Interviewer: The target is a cyclic nucleotide-binding domain-containing protein from a Nitrospirota bacterium: MSKEVIEQLKNIKDEMIFEFLNEQDFVIIAPFFELKNYPLGTIVFKEGEPGEFIGFVLSGKLEVKKQTEFKGNQLIIAILGKGSMVGELSIFDEHKRSATVEAVEDTNLLIIKNDSINSLIEQFPYIGAKLLKGLIRILSLRLRKATERLTNIF

The starting design is a 65-residue minibinder: EDEEEEKKEIISMLLSAVMEIIDDDDGDDDDNERIRASFKQFASNDEASVEEFLEILLLFLYYIQ

What does the site look like?

Designer: The binder's second helix lies along the target's strand from Leu75 to Ile79. Its third helix meets that strand and reaches the target helix bearing Arg142 and Arg149, while its first touches target Arg149, Ile153 and Phe154. However plausible, these structures and binding effects are all computed, not measured.

Interviewer: The first step swaps binder Phe42 to Tyr and Ala48 to Thr. What happens?

Designer: Predicted affinity increases, and this becomes the parent sequence, the one that later swaps build on. Tyr42, in the second helix, rests against target Thr68 and Leu75 as Phe did, and loop position 48 has no lasting contact either way. The contacts don't explain the gain.

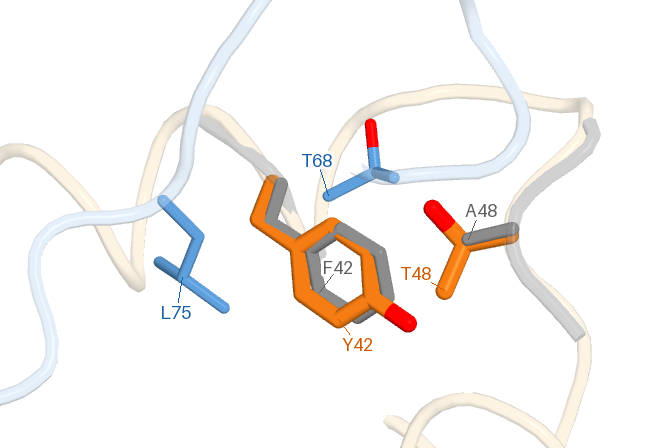
Phe42 to Tyr and Ala48 to Thr, with old side chains gray, new ones orange, and target Thr68 and Leu75 blue. These views use one predicted model apiece and draw its polar contacts as dashes; the text counts only contacts that most of the models share.

Interviewer: What about Phe39 to Tyr with Leu61 to Gly?

Designer: That comes out behind in the prediction. Leu61, in the third helix, covers target Ala146, Arg149 and Leu150, whereas Gly offers only a backbone hydrogen bond to Arg149 and tends to loosen helices. Tyr39, in the second helix, loses target Ile77, and the first helix leaves target Phe154. Either swap could be responsible.

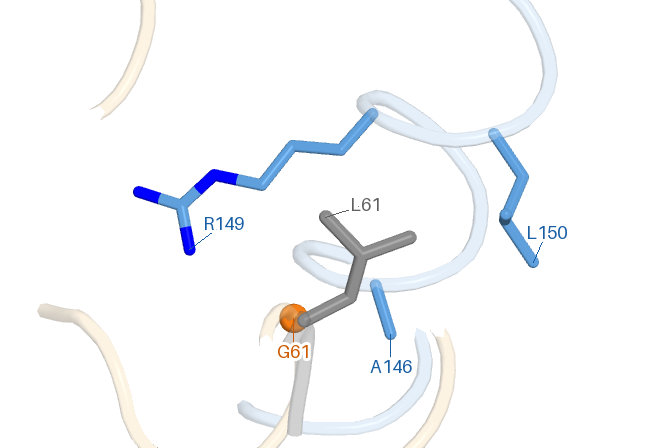
Leu61 to Gly, with target Ala146, Arg149 and Leu150.

Interviewer: And Phe39 to Asn with Glu52 to Leu?

Designer: The design is far less likely to bind, by the model, and has no reliable placement. In the parent sequence, Phe39 lies on target Leu75 and Ile77, and Glu52, in the third helix, hydrogen-bonds to the backbone of target Glu69. Polar Asn probably suits that greasy patch poorly, and Leu's side chain cannot form hydrogen bonds.

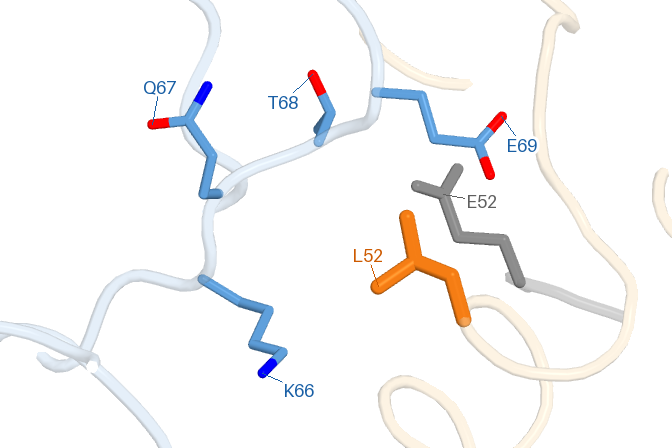
Glu52 to Leu, with target Lys66, Thr68 and Glu69.

Interviewer: How do Leu14 to Phe, Arg34 to Gln, Leu59 to Ile and Phe60 to Tyr fare?

Designer: Predicted affinity decreases sharply. Neutral Gln34, in the second helix, gives up the salt bridge to target Glu63. The others keep their target partners: Phe154 for position 14, Lys66 and Ile77 for 59, and Ile77 for 60. The lost charge pair is a plausible cause, though the four swaps can't be separated.

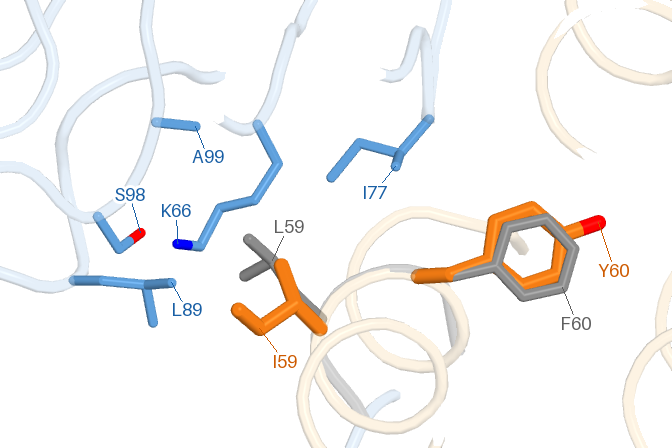
Leu59 to Ile and Phe60 to Tyr, with target Lys66 and Ile77.

Interviewer: Next is Ala17 to Ser with Asp31 to Asn.

Designer: The prediction is about level, so the parent sequence stays. Ser17, in the first helix, still touches target Ile153. Asn31, in the second, stays on target Ile79 and trades a salt bridge with target Lys61 for a hydrogen bond, which may serve nearly as well.

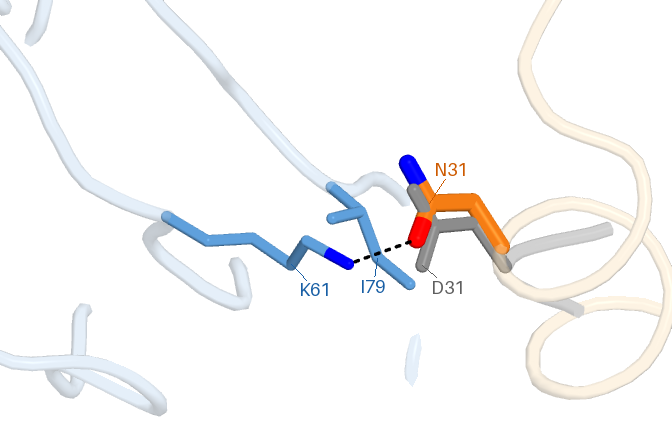
Asp31 to Asn, with target Lys61 and Ile79.

Interviewer: What follows from Tyr42 to Lys and Tyr62 to His?

Designer: A large decrease in predicted affinity. His62, in the third helix, keeps the hydrogen bonds to target Glu88 and Arg142, but its smaller ring misses target Leu139. Lys42 still meets target Thr68 and Leu75, while binder Phe39 slips off target Ile77. Hydrogen bonds alone may not make up for lost aromatic surface.

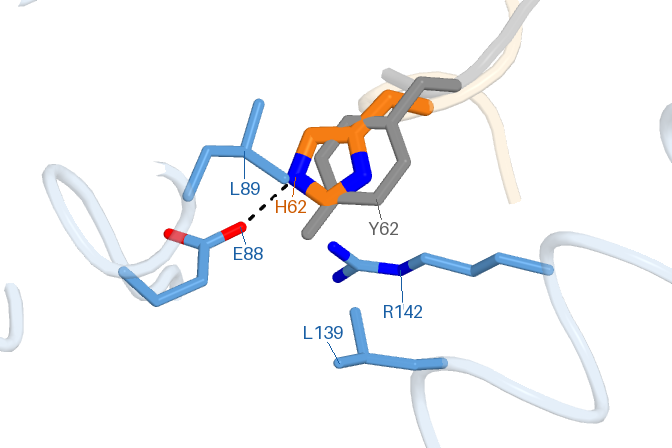
Tyr62 to His, with target Glu88, Leu89, Leu139 and Arg142.

Interviewer: Take Ala17 to Leu, Ile35 to Val, Tyr42 to His and Tyr63 to Arg.

Designer: They come out far behind in the prediction, with no trustworthy bound arrangement. Tyr63, ending the third helix, normally nestles among target Val64, Ile77, Ala78 and Leu80, an unpromising place for charged Arg. Trimming Ile35, which lies along the target strand, or changing the other two positions could also contribute.

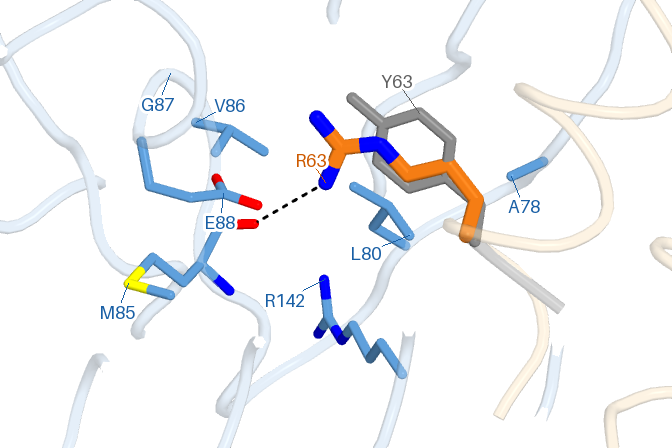
Tyr63 to Arg, with target Ala78, Leu80, Glu88 and Arg142.

Interviewer: What does Arg34 to Asn with Tyr62 to Ala do?

Designer: It makes the design less likely to bind, by the model. Asn34 loses the salt bridge to target Glu63 and only grazes target Ile79. Ala62 loses the hydrogen bonds to target Glu88 and Arg142 and most of the ring's packing. Both replacements seem too short to do the old work.

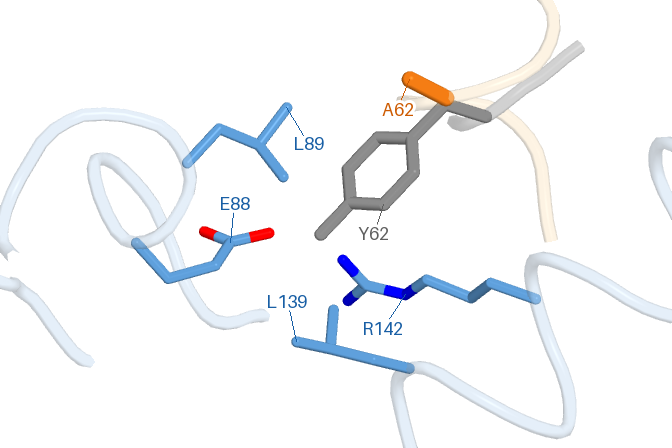
Tyr62 to Ala, with target Glu88, Leu89, Leu139 and Arg142.

Interviewer: This step has Glu1 to Met, Arg36 to Lys, Leu57 to Met and Ile64 to Ala.

Designer: It comes out ahead in the prediction, and all four swaps enter the parent sequence. Positions 1 and 36 make no persistent target contact, and Met57 touches target Ile153 less than Leu did. Near the binder's tail, Ile64's packing against target Arg149 gives way to a backbone hydrogen bond from Ala64. That may help, but no single swap can be credited.

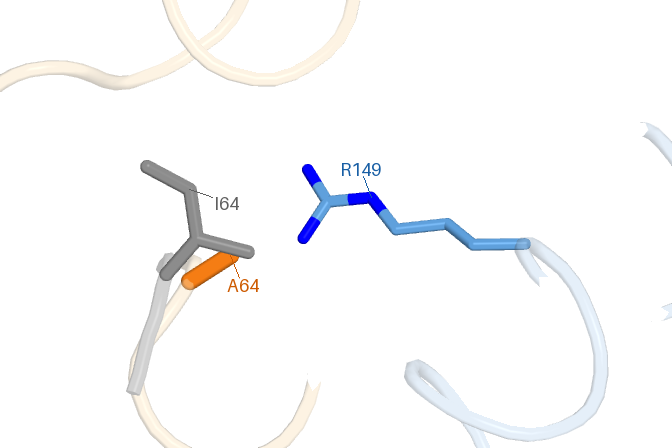
Ile64 to Ala, with target Arg149.

Interviewer: And Leu14 to Phe, Ile21 to Val, Phe39 to Thr and Thr48 to Val?

Designer: Predicted affinity decreases greatly. Thr39 scarcely reaches target Leu75 and loses target Ile77, so the missing ring is a reasonable suspect. Val21 keeps target Arg149, and positions 14 and 48 have little contact before or after. A salt bridge gained between binder Glu55 and target Lys66 doesn't compensate.

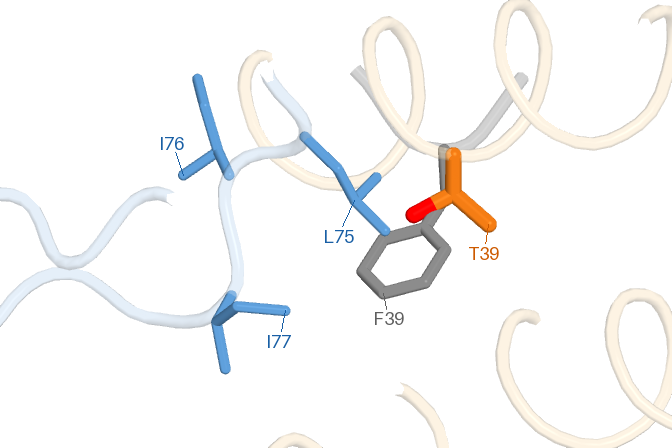
Phe39 to Thr, with target Leu75, Ile76 and Ile77.

Interviewer: How about Ile35 to Met with Tyr42 to Phe?

Designer: The pair falls behind in the prediction. Met35 shifts from target Ala78 to Ile76, perhaps fitting the strand less snugly than branched Ile. Phe42 keeps the same partners, but binder Glu52 loses its hydrogen bond to the target backbone. Together with the first step, this hints that Tyr suits position 42, though neither step isolates it.

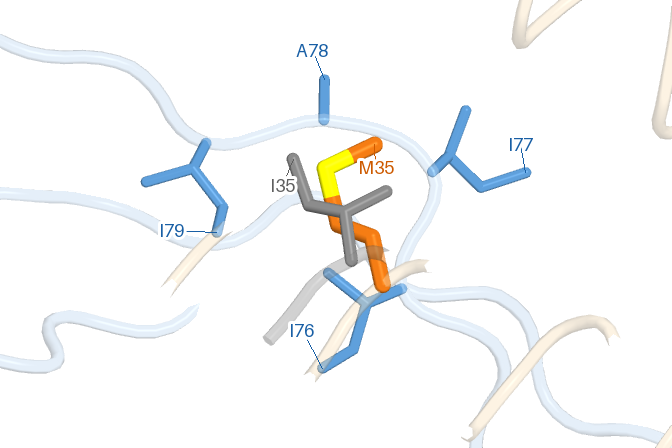
Ile35 to Met, with target Ile76, Ala78 and Ile79.

Interviewer: Now Phe39 to Lys, Glu52 to Pro, Leu54 to Asn and Ile56 to Phe.

Designer: By the model, this is much less likely to bind, and its position on the target is uncertain. Lys would bring charge to target Leu75 and Ile77, Pro could distort the third helix, and Phe56 might crowd target Leu75, where Ile sat. Asn54 also replaces a nonpolar partner of target Phe154.

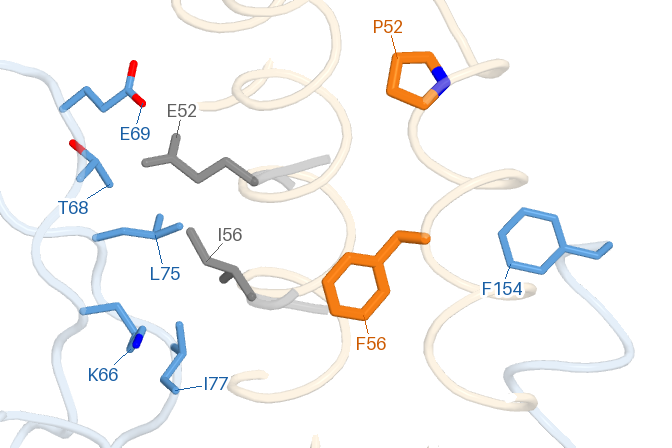
Glu52 to Pro and Ile56 to Phe, overlaid on the earlier design's pose, with target Thr68, Glu69 and Leu75.

Interviewer: What comes of Met13 to Lys and Leu59 to Ala?

Designer: Predicted affinity increases, and the parent sequence takes both. Met13, in the first helix, only brushes the target's end, whereas Lys hydrogen-bonds to the backbone of target Ile153. Ala59 largely withdraws from target Lys66, Ile77 and Ser98, while binder Thr48 settles against target Phe70. The new bond may help, or the smaller residue may let the helices seat better.

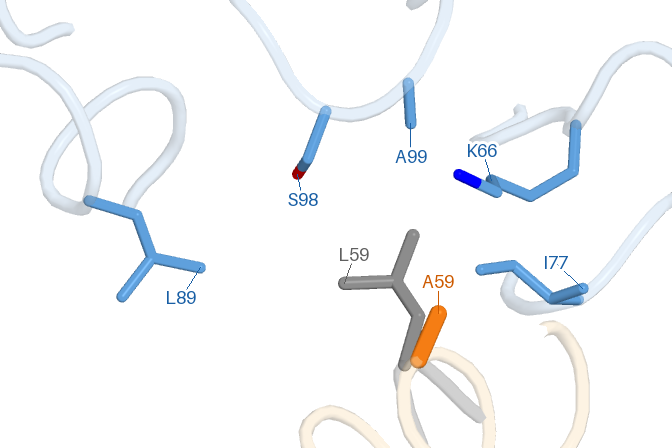
Leu59 to Ala, with target Lys66, Ile77 and Ser98.

Interviewer: And Ser38 to Phe with Asn45 to Val?

Designer: That lands far behind in the prediction. Ser38, in the second helix, hydrogen-bonds to the backbone of target Ile76. Phe touches target Leu75 and Ile76 but loses that bond, and binder Arg34, Ile35 and Tyr42 each shed a contact, suggesting that its bulk displaces the helix. In the loop, Val45 keeps target Phe70.

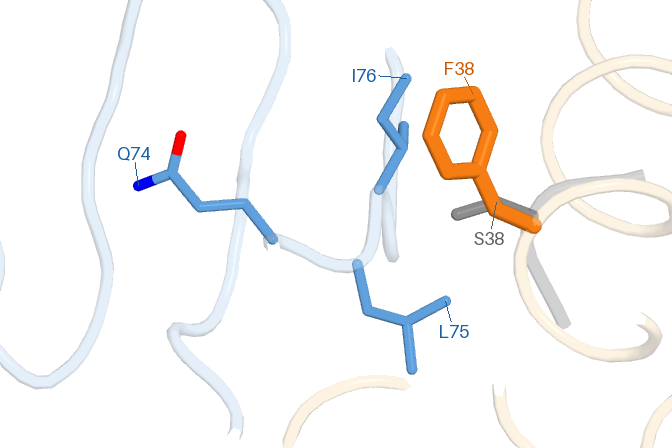
Ser38 to Phe, with target Gln74, Leu75 and Ile76.

Interviewer: What about Ile22 to Leu and Gln65 to Pro?

Designer: Predicted affinity is essentially unchanged, and neither is kept. Position 22 has no regular target partner. Position 65 bonds to target Lys145 and Arg149 through its backbone, as Pro still does, which may explain the tolerance, although binder Ala64 loses its bond to Arg149.

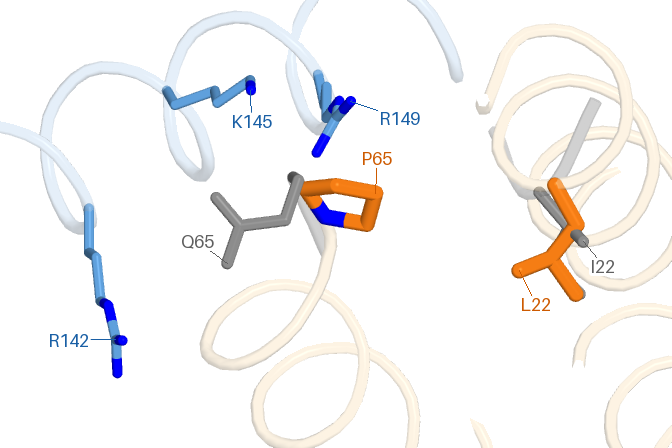
Gln65 to Pro and Ile22 to Leu, with target Arg142, Lys145 and Arg149.

Interviewer: Consider Ala17 to Phe, Phe39 to Tyr, Asn45 to Phe and Glu47 to Asp.

Designer: The model makes this less likely to bind. Phe17 adds target Arg149 and Phe45 adds target Asn73, but Asp47 loosens from target Phe70. Tyr39 gains a hydrogen bond to the backbone of target Ile76 while again losing Ile77. The added contacts apparently don't repay the packing given up.

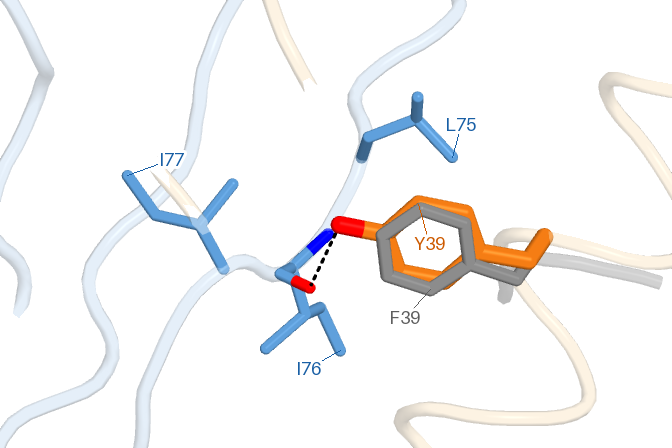
Phe39 to Tyr, with target Leu75, Ile76 and Ile77.

Interviewer: How does Phe39 to Ile with Glu52 to Met do?

Designer: Predicted affinity decreases. Ile39 only skims target Leu75 and misses target Ile77, so being hydrophobic may not suffice without the ring's reach. Met52 ends the like-charge pairing with target Glu69, but also loses the bond to its backbone and the contact with target Thr68.

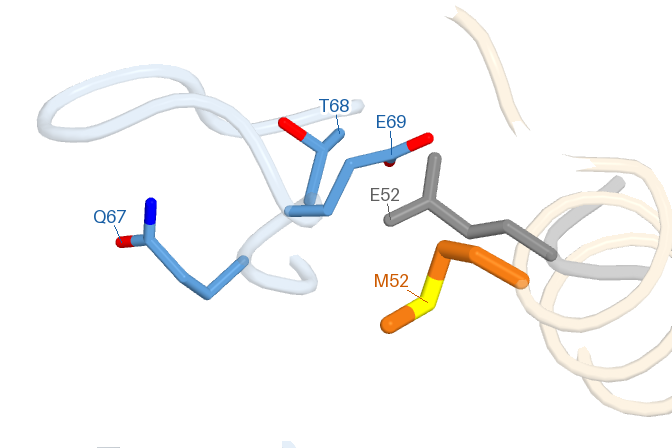
Glu52 to Met, with target Gln67, Thr68 and Glu69.

Interviewer: And Glu51 to Lys with Leu54 to Ala?

Designer: They come out about even in the prediction, leaving the parent sequence in place. Both sit in the third helix: position 51 has no settled target contact with either charge, and Ala54 gives up only a faint touch on target Phe154.

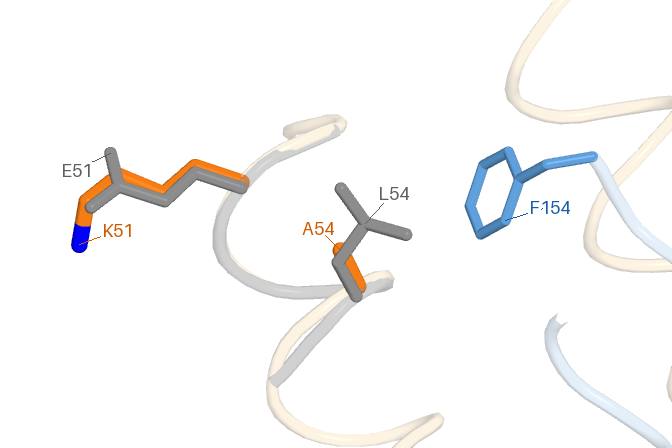
Leu54 to Ala and Glu51 to Lys, with target Phe154.

Interviewer: Which design is best overall?

Designer: The one combining Glu1 to Met, Met13 to Lys, Arg36 to Lys, Phe42 to Tyr, Ala48 to Thr, Leu57 to Met, Leu59 to Ala and Ile64 to Ala. It comes out far ahead of the start in the prediction, with a confidently modelled interface: MDEEEEKKEIISKLLSAVMEIIDDDDGDDDDNERIKASFKQYASNDETSVEEFLEIMLAFLYYAQ

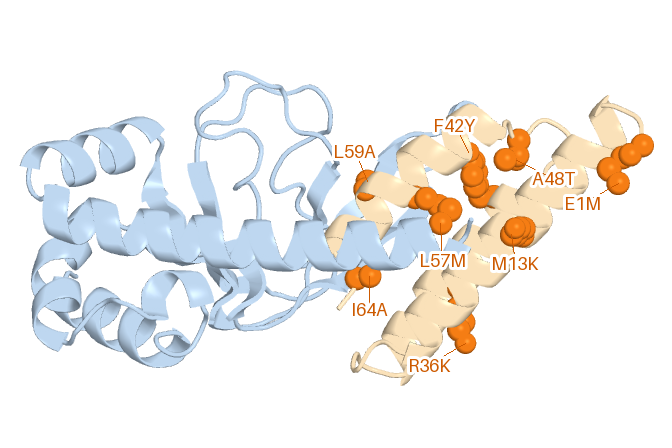
The whole final complex, with the target pale blue, the binder pale orange and side chains that differ from the start as orange spheres.

Interviewer: So what does this target want from a binder?

Designer: The swaps come in groups, so individual preferences are inferences. The predictions favor nonpolar cover for the target's Leu75 to Leu80 strand, from binder Ile35, Phe39, Tyr42, Ile56, Phe60 and Tyr63. Against the target helix, they favor Leu61 and Tyr62, whose ring packs while its hydroxyl can hydrogen-bond.

Around that core, they favor polar anchors: Arg34 pairing with target Glu63, and Lys13, small Ser38 and Glu52 bonding to the target backbone. Ala is accommodated at binder positions 59 and 64, and positions 17, 22, 31, 51, 54 and 65 tolerate some change.

They argue against charge on the nonpolar strand, bulk at binder position 38, smaller side chains at 34 or 62, and Gly or Pro within the third helix. Most consistently, they favor keeping Phe39, since every design that replaces it comes out behind.